# An antibody Fv on the surface of GTP pyrophosphokinase

The surface we are looking at belongs to a bacterial GTP pyrophosphokinase. A long loop near the start of its sequence offers exposed backbone and a hydrophobic side chain, with charged residues on either side. An antibody Fv covers this patch using both chains.

Here is the target: MSNLERAIILATRAHAGQIDRSGQPYILHPLRVMLKMSSEEARIVAVLHDVLEDTDVTAHDLAAEGFSEEIVEAVQAMSRQEDEDYEDFVLRAKQNSLARTVKMADIEDNMDPSRNVEPSEKDMERLSKYGKALDELMTETENAR

And here is the starting design: VH: QVQLVQSGAEVKKPGSSVKVSCKASGGSFSRQPISWVRQAPGQGLEWMGWILIQNGLTNYAQKFQGRVIITADESSNTAYMELNSLKSEDTAVYYCAKDDLEYDEEKGKMIPRGLSIWGQGTMVTVSS VL: DIVLTQTPLSLPVSLGDQASISCRSSQSLGENQAEFSFHWYLQKPGQSPKLLIYKVSERFSGVPDRFSGSGSGTDFTLKISRVEAEDLGVYFCSQTTPTQKFTFGAGTKLELK

Backbone model:
Amino acid sequence: MSNLERAIILATRAHAGQIDRSGQPYILHPLRVMLKMSSEEARIVAVLHDVLEDTDVTAHDLAAEGFSEEIVEAVQAMSRQEDEDYEDFVLRAKQNSLARTVKMADIEDNMDPSRNVEPSEKDMERLSKYGKALDELMTETENAR
Amino acid sequence: QVQLVQSGAEVKKPGSSVKVSCKASGGSFSRQPISWVRQAPGQGLEWMGWILIQNGLTNYAQKFQGRVIITADESSNTAYMELNSLKSEDTAVYYCAKDDLEYDEEKGKMIPRGLSIWGQGTMVTVSS
Amino acid sequence: DIVLTQTPLSLPVSLGDQASISCRSSQSLGENQAEFSFHWYLQKPGQSPKLLIYKVSERFSGVPDRFSGSGSGTDFTLKISRVEAEDLGVYFCSQTTPTQKFTFGAGTKLELK
Repeated sequence: MSNLERAIILATRAHAGQIDRSGQPYILHPLRVMLKMSSEEARIVAVLHDVLEDTDVTAHDLAAEGFSEEIVEAVQAMSRQEDEDYEDFVLRAKQNSLARTVKMADIEDNMDPSRNVEPSEKDMERLSKYGKALDELMTETENAR
Repeated sequence: QVQLVQSGAEVKKPGSSVKVSCKASGGSFSRQPISWVRQAPGQGLEWMGWILIQNGLTNYAQKFQGRVIITADESSNTAYMELNSLKSEDTAVYYCAKDDLEYDEEKGKMIPRGLSIWGQGTMVTVSS
Repeated sequence: DIVLTQTPLSLPVSLGDQASISCRSSQSLGENQAEFSFHWYLQKPGQSPKLLIYKVSERFSGVPDRFSGSGSGTDFTLKISRVEAEDLGVYFCSQTTPTQKFTFGAGTKLELK
């Protein structure tokens, strides 16, 4: 059985050398999202949420590391599929309760403004897209009635 | 207009160290790594590591981990590569090169575009 | 670690010939990574390498349209439609890992018959 410490080690190794827009280690983003979670399962999903999309780590690798099927499925739900429209991706992530919780925090972290940056037209479009996605994630699902 | 100018050739004895400089001029180097690549005589290219001058963040090839130290002086826009415990097989031309990272707005990440600008190279000869 | 295998290691040509150089990666980085991570360089004698192709198929500034790159997964190709004297030299493929480390192929020497 794997745990949070093993998830952090795996994510840090997988993202090593990747950098964000401001020149900082990319791993800081999954770590910030992880720290917003309140359960161990959500923290594990949060720290791993980009490894399938952004690294050579596979779902098989996660299973082999000992992460539960529930965790692997949530990380898969956080991973955008080829040619998937962003709005469809958000709706798919919403159907997984762990992924929904993590995706809201992920979007909030992505919306955090960087200092000294005047928003371009593309920045404003991106922030609008994120705002709509966050509103969708906050609404009650049909299955929850 | 971006140029990378390296320090001159060096002859070294086994067991010593060498420190090669790479001065960047003619443009912005913010958020763009400077890589070090070597080429032994008649051989191919071997990546050693990179540094971001702006904050000193480094990434090293596993082969050189523990032997190479890459540093920078932001005030002079200069990167340095120090290779320790030299052996005769370290005889090579050492290049610095700039990686043009591109911001991918859809993914929210910087992605590599390749080593677009290279220094002139520094020959380091290690012999008894 | 990713290993890049170039074939051939030596490619003798006559001026005006079409030339094709292959590069095979020891592992696929997935669709999203391979398209960003694969590059070609030319090194002429006594010179530093020069970037020719990035993102698998994008020509760097000033590179003639007789150069084209293609490929996906583990298999990548550089083609020269009509070899000119200025094209002679050693061609290197390169791939950047998801951890932003570079790997180079051993090189292909394009030379006159």

Every structure and outcome I describe is computed, with no experiment behind it. Numbering runs sequentially along each chain. Binder residues are marked heavy or light, and the rest are the target's. Each candidate is built on, and compared with, the best design so far, which I call the reference.

## The heavy chain along the target's loop

We begin with heavy Arg31Ile + Leu57Phe. The arginine hydrogen-bonds to the backbone of Arg21 and rests against Ser22, while the leucine lies on Pro25. The predicted effect on binding is unfavorable. No reliable pose emerges, and although isoleucine cannot make arginine's side-chain hydrogen bonds, I cannot divide the blame from this pair alone.

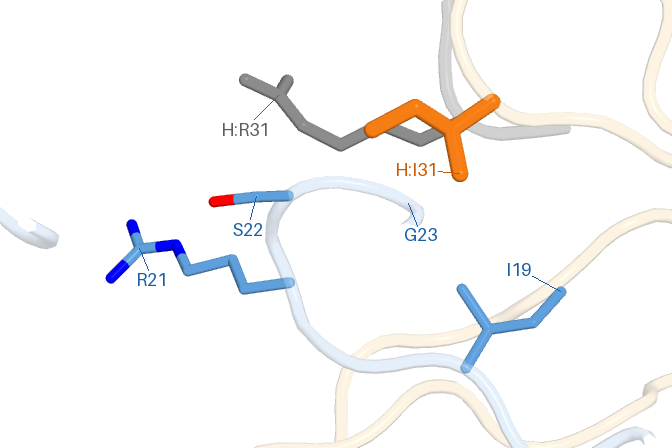
Heavy Arg31Ile near Arg21 and Ser22, with the old side chain gray, the new one orange and target residues blue. These views use one predicted model apiece and draw its polar contacts as dashes; the discussion ignores those that don't recur across predictions.

Now take heavy Leu57Phe by itself, again replacing the leucine on Pro25. My read is a probable large loss in affinity. The pose is again uncertain, so all I can infer is that this version of the binder accommodates the ring poorly.

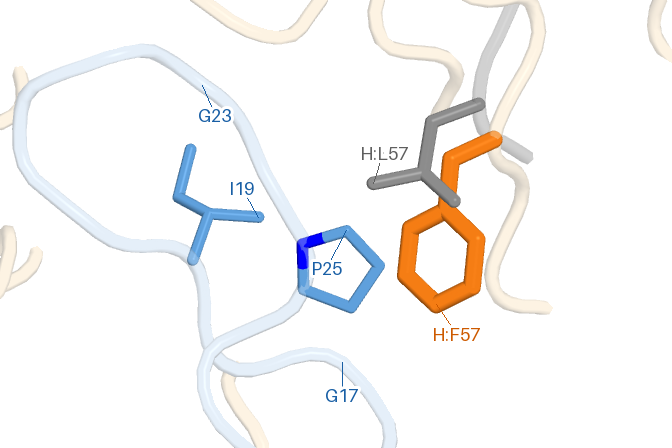
Heavy Leu57Phe with Gly17, Ile19, Gly23 and Pro25.

Heavy Leu52Lys changes a residue that sits against Ile19 and Gly23. At a quick look, it seems to hurt predicted binding badly. There is no dependable pose to inspect, but placing a charge against a hydrophobic side chain is a plausible cost.

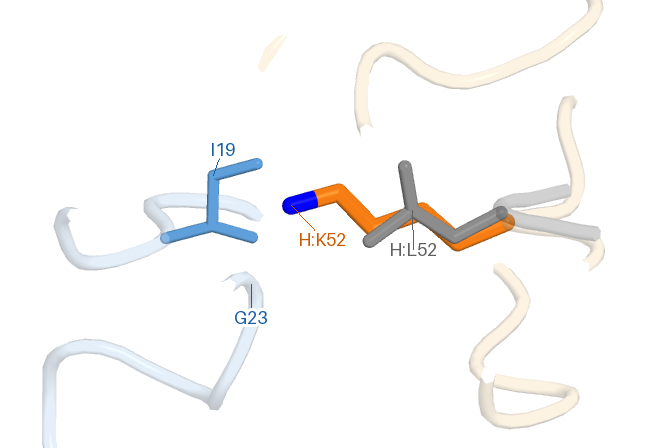
Heavy Leu52Lys, overlaid on the earlier design's pose, with Ile19 and Gly23.

Heavy Glu105Asp shortens a side chain that touches Lys122 and lies near the similarly charged Asp123. This candidate's affinity probably sinks below the reference. Its placement is unresolved; perhaps aspartate keeps the repulsion while losing some reach.

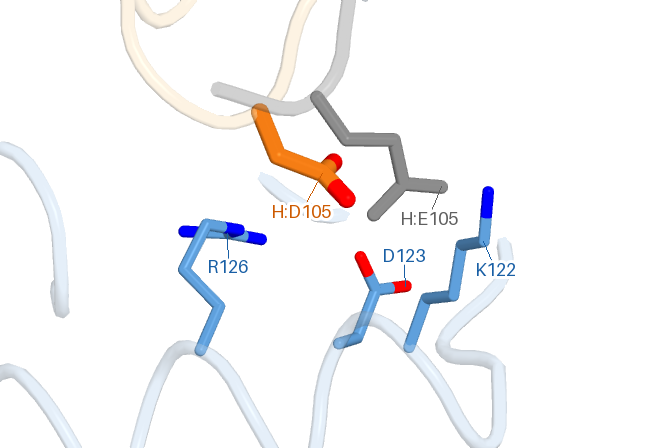
Heavy Glu105Asp with Lys122, Asp123 and Arg126.

In heavy Leu52Trp + Tyr103Phe, we replace the leucine on Ile19 and Gly23 and the tyrosine on Arg21. The computed verdict is strongly unfavorable, and the binder finds no convincing pose. I suspect tryptophan is too bulky here, though the pair does not isolate it.

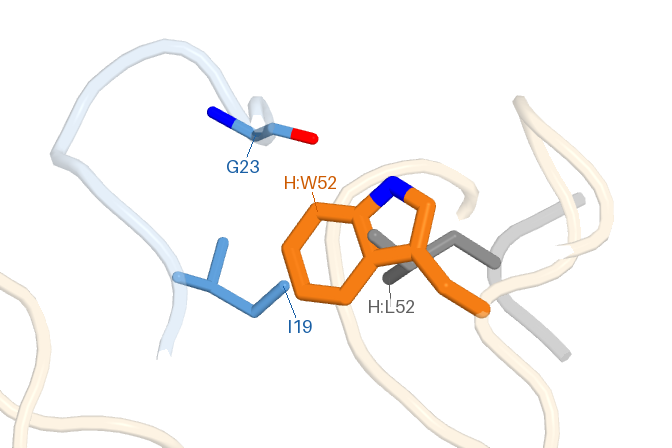
Heavy Leu52Trp with Ile19 and Gly23.

## Heavy CDR3 and its neighbors

Heavy Lys109Gln alters a lysine that contacts Tyr26 and Asp54, with a hydrogen bond to the first and a salt bridge to the second. I read this as a probable gain in affinity. Glutamine stays against both and hydrogen-bonds to Gln18 and Asp54. Heavy Lys107 gains hydrogen bonds to Tyr26 and the Glu53 backbone, and heavy Glu105 reaches Arg126, although heavy Leu101 leaves Ile19. An amide, which both donates and accepts hydrogen bonds, may suit this polar niche better than a charge. This becomes the reference.

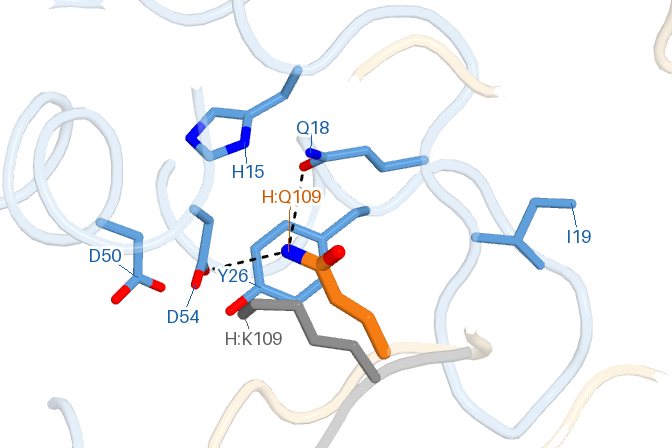
Heavy Lys109Gln with Gln18, Tyr26 and Asp54.

Next comes heavy Leu52Asp + Glu105Asp, where the leucine covers Ile19 and Gly23 and the glutamate now touches Lys122 and Arg126. The pair seems to damage predicted binding severely, leaving no trustworthy pose. Either could contribute: one mutation puts a charge beside Ile19, and the other has already fared poorly alone.

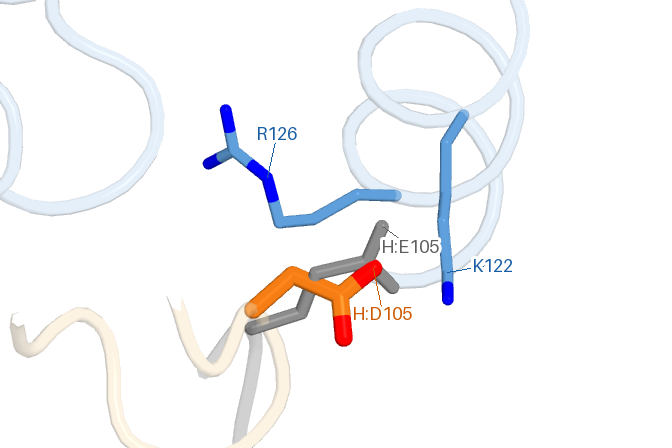
Heavy Glu105Asp with Lys122 and Arg126.

Heavy Glu106His + light Gln100Leu replaces a glutamate that forms a salt bridge with Arg80 and a glutamine lying against Gly17 and Gln18. Affinity probably falls far below the reference. With the pose in doubt, I cannot separate losing the salt bridge from putting a nonpolar group beside the target's backbone.

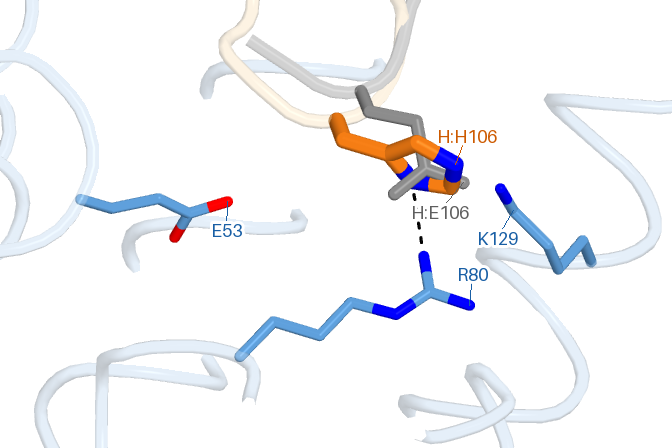
Heavy Glu106His with Glu53, Arg80 and Lys129.

Consider heavy Arg31Asn + light Pro98Leu. The arginine bonds to the Arg21 backbone and touches Ser22 and Gly23; the proline's backbone bonds to Gln18, and the residue also meets Asp56. The predicted effect is neutral. Asparagine keeps the arginine's contacts and adds a bond to the Gly23 backbone, while leucine rests on Gln18 and Asp54 without the proline's hydrogen bond. Light Gln33 also loses its bond to the Asp54 backbone, and light Gln100 leaves Gly17. Gains and losses may cancel, and the reference stays.

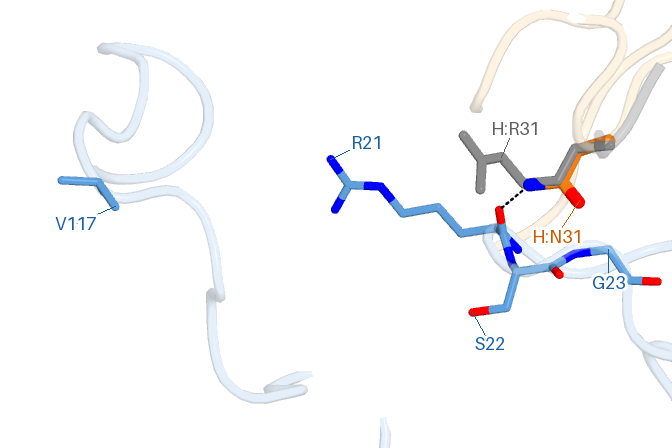
Heavy Arg31Asn with Arg21, Ser22 and Gly23.

## The light chain and the adjoining heavy loops

Light Glu31Asn concerns a glutamate sitting close to the target's Glu82, negative against negative. Here I expect a gain in affinity. Asparagine touches Glu82 and hydrogen-bonds to it, so a repulsion has apparently become an attraction. We carry it forward.

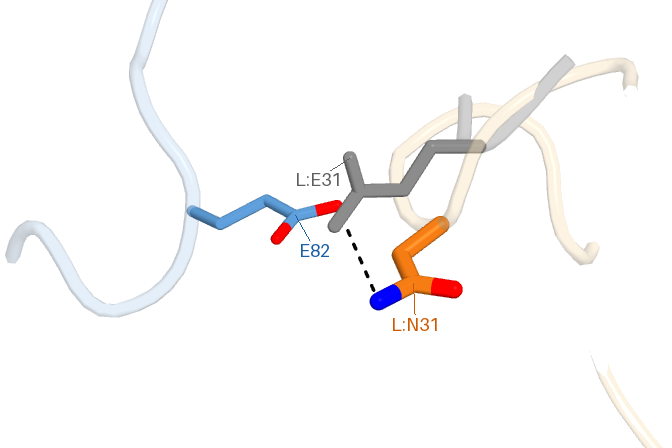
Light Glu31Asn beside Glu82.

Then we have heavy Gly108Glu + light Thr99Asn. The glycine only grazes Ile19, Asp20, Arg21 and Tyr26, and the threonine rests on Ala16. Together they seem to help predicted binding. Glutamate reaches Asn110, forms a salt bridge with Arg126 and hydrogen-bonds to Tyr130, while asparagine bonds to the backbone of Arg13, Ala14 and Ala16. Heavy Leu52 regains Ile19, though contacts with Lys122, Glu82 and Thr55 loosen elsewhere. Both mutations find plausible polar partners, so they share the credit and both join the reference.

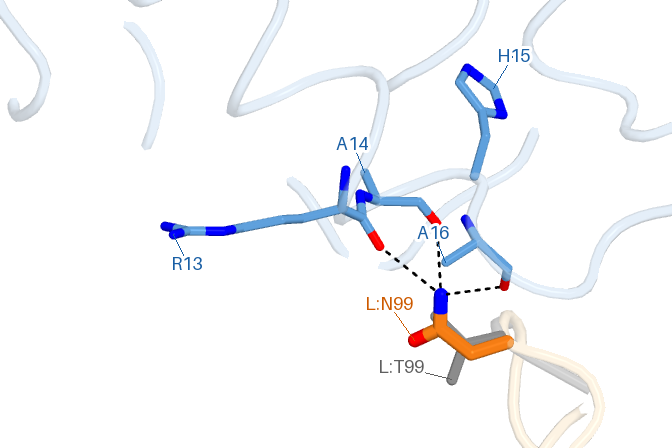
Light Thr99Asn with Arg13, Ala14, His15 and Ala16.

Heavy Leu52His returns us to the leucine on Ile19 and Gly23. This candidate's affinity probably drops well beneath the reference. Histidine keeps Ile19 but loses Gly23. Light Asn99 loses its bonds to Arg13 and Ala14, and heavy Glu106 moves near the like charge of Glu53. Taken with the other replacements here, this suggests that leucine's size and hydrophobicity help seat the whole binder.

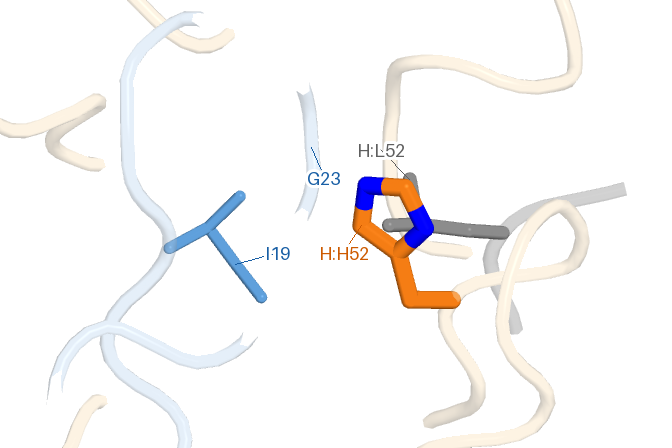
Heavy Leu52His with Ile19 and Gly23.

Heavy Lys107Thr changes a lysine with a salt bridge to Asp54 and a hydrogen bond from its own backbone to Tyr26. The computed call is neutral. Threonine preserves the backbone bond and still touches Asp54, and the light chain picks up contacts with Thr55 and Gln18. The salt bridge therefore looks dispensable, but the reference keeps its lysine.

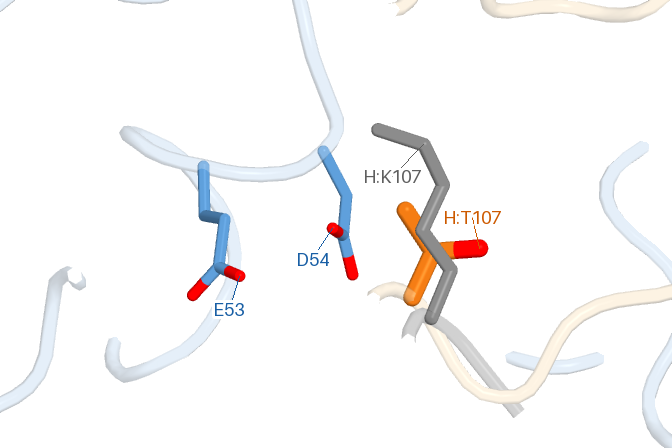
Heavy Lys107Thr with Glu53 and Asp54.

Light Gln100Asn shortens an amide side chain that rests on Gly17. My reading is that affinity probably improves. Asparagine hydrogen-bonds to the Gly17 backbone, although light Asn99 gives up its bond to Arg13. The shorter side chain presumably positions its amide better, and it enters the reference.

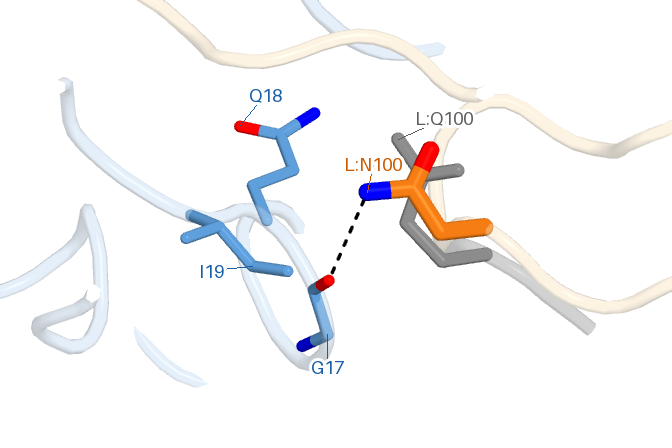
Light Gln100Asn with Gly17, Gln18 and Ile19.

## The heavy chain from Arg126 to Pro25

In heavy Glu105Tyr + Met110Tyr, the glutamate now only brushes Tyr130, while the methionine lies on Ile19 and Arg21 and shares a backbone-to-backbone hydrogen bond with Ile19. The pair seems neutral for predicted binding. Heavy Tyr105 meets Lys122, Asp123 and Arg126, and heavy Tyr110 keeps the methionine's contacts and adds Asp20. Heavy Lys107 slips off Asp54. The added surface brings no evident benefit, and neither mutation is kept.

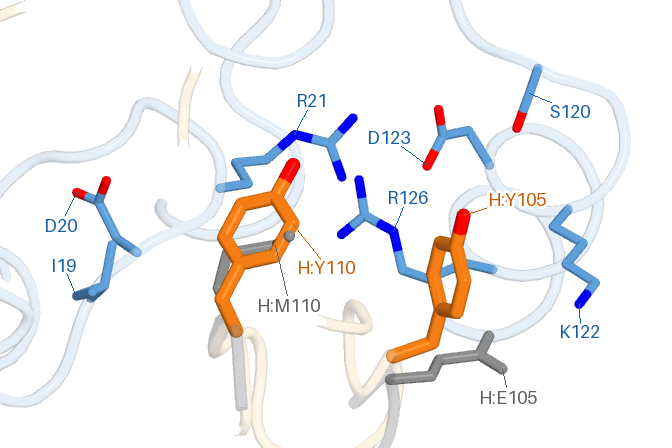
Heavy Glu105Tyr + Met110Tyr with Ile19, Asp20, Arg21, Lys122, Asp123 and Arg126.

Heavy Glu105Tyr alone replaces that same lightly engaged glutamate near Tyr130. Affinity probably stays level with the reference, which we retain. Yet tyrosine hydrogen-bonds to Arg21 and Asp123, bonds through its backbone to Arg126, and lies against these residues and Lys122. The contacts do not explain the flat result, a reminder that more contacts need not improve a prediction.

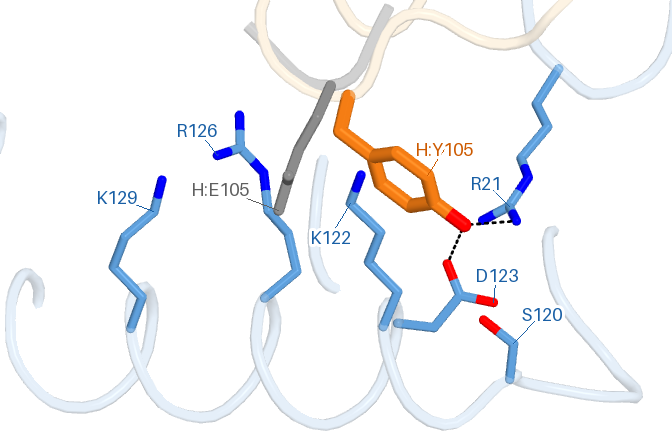
Heavy Glu105Tyr with Arg21, Lys122, Asp123 and Arg126.

Heavy Leu57Phe + Tyr103Phe changes the leucine on Pro25 and the tyrosine on Arg21. The predicted effect is favorable. Heavy Phe57 spreads across Gly17, Gln24 and Pro25, heavy Phe103 lies against Arg21 and Arg126, and heavy Trp50 regains Gly17. Flat rings can pack well against proline and arginine. Remember, though, that heavy Leu57Phe alone fared badly earlier; its partner mutation or the intervening changes may account for the difference. Both mutations are adopted.

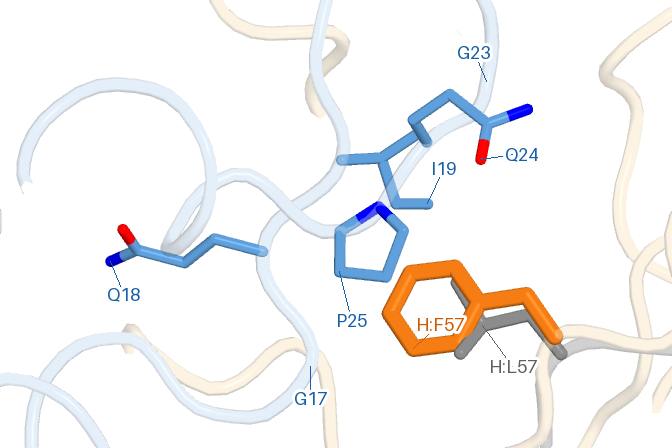
Heavy Leu57Phe with Gly17, Gln24 and Pro25.

## The whole interface

That candidate is the best overall, with a confidently modelled interface and predicted binding far better than the start. It carries heavy Leu57Phe + Tyr103Phe + Gly108Glu + Lys109Gln and light Glu31Asn + Thr99Asn + Gln100Asn.

Its sequence is: VH: QVQLVQSGAEVKKPGSSVKVSCKASGGSFSRQPISWVRQAPGQGLEWMGWILIQNGFTNYAQKFQGRVIITADESSNTAYMELNSLKSEDTAVYYCAKDDLEFDEEKEQMIPRGLSIWGQGTMVTVSS VL: DIVLTQTPLSLPVSLGDQASISCRSSQSLGNNQAEFSFHWYLQKPGQSPKLLIYKVSERFSGVPDRFSGSGSGTDFTLKISRVEAEDLGVYFCSQTTPNNKFTFGAGTKLELK

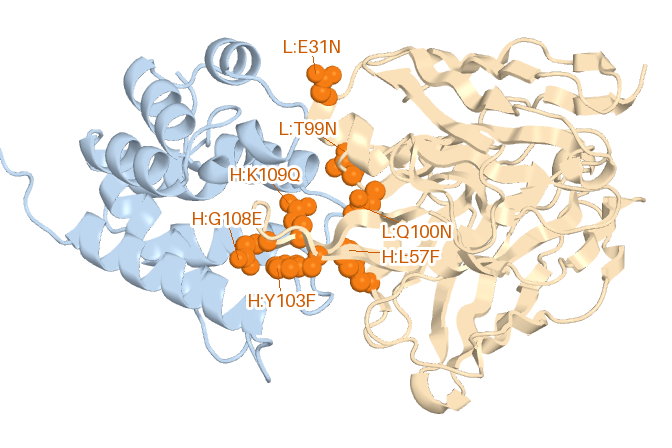
The final complex, with the target pale blue, the binder pale orange and side chains that differ from the start as orange spheres.

So what does this target want? The predictions favor hydrophobic cover for its loop: heavy Trp50, Leu52, Leu101 and Met110 around Ile19, with leucine the only successful residue tried at heavy 52. Phenylalanines at heavy 57 and 103 suit Pro25 and the arginines, at least together and in this setting.

Around that center, they favor neutral amides. Light Asn99 and Asn100 and heavy Asn55 bond to exposed target backbone, and heavy Gln109 bridges Gln18 and Asp54. Asparagine at light 31 avoids a repulsion from Glu82, although its own contact does not persist. Charge appears useful at heavy Glu108, facing Arg126 and Tyr130, with the caveat that it was never tested alone.

The predictions argue against charged or aromatic replacements at heavy 52, aspartate at heavy 105, and changing heavy Glu106 and light Gln100 together to histidine and leucine. They give little reason to enlarge heavy 105 or 110 simply to touch more of the target.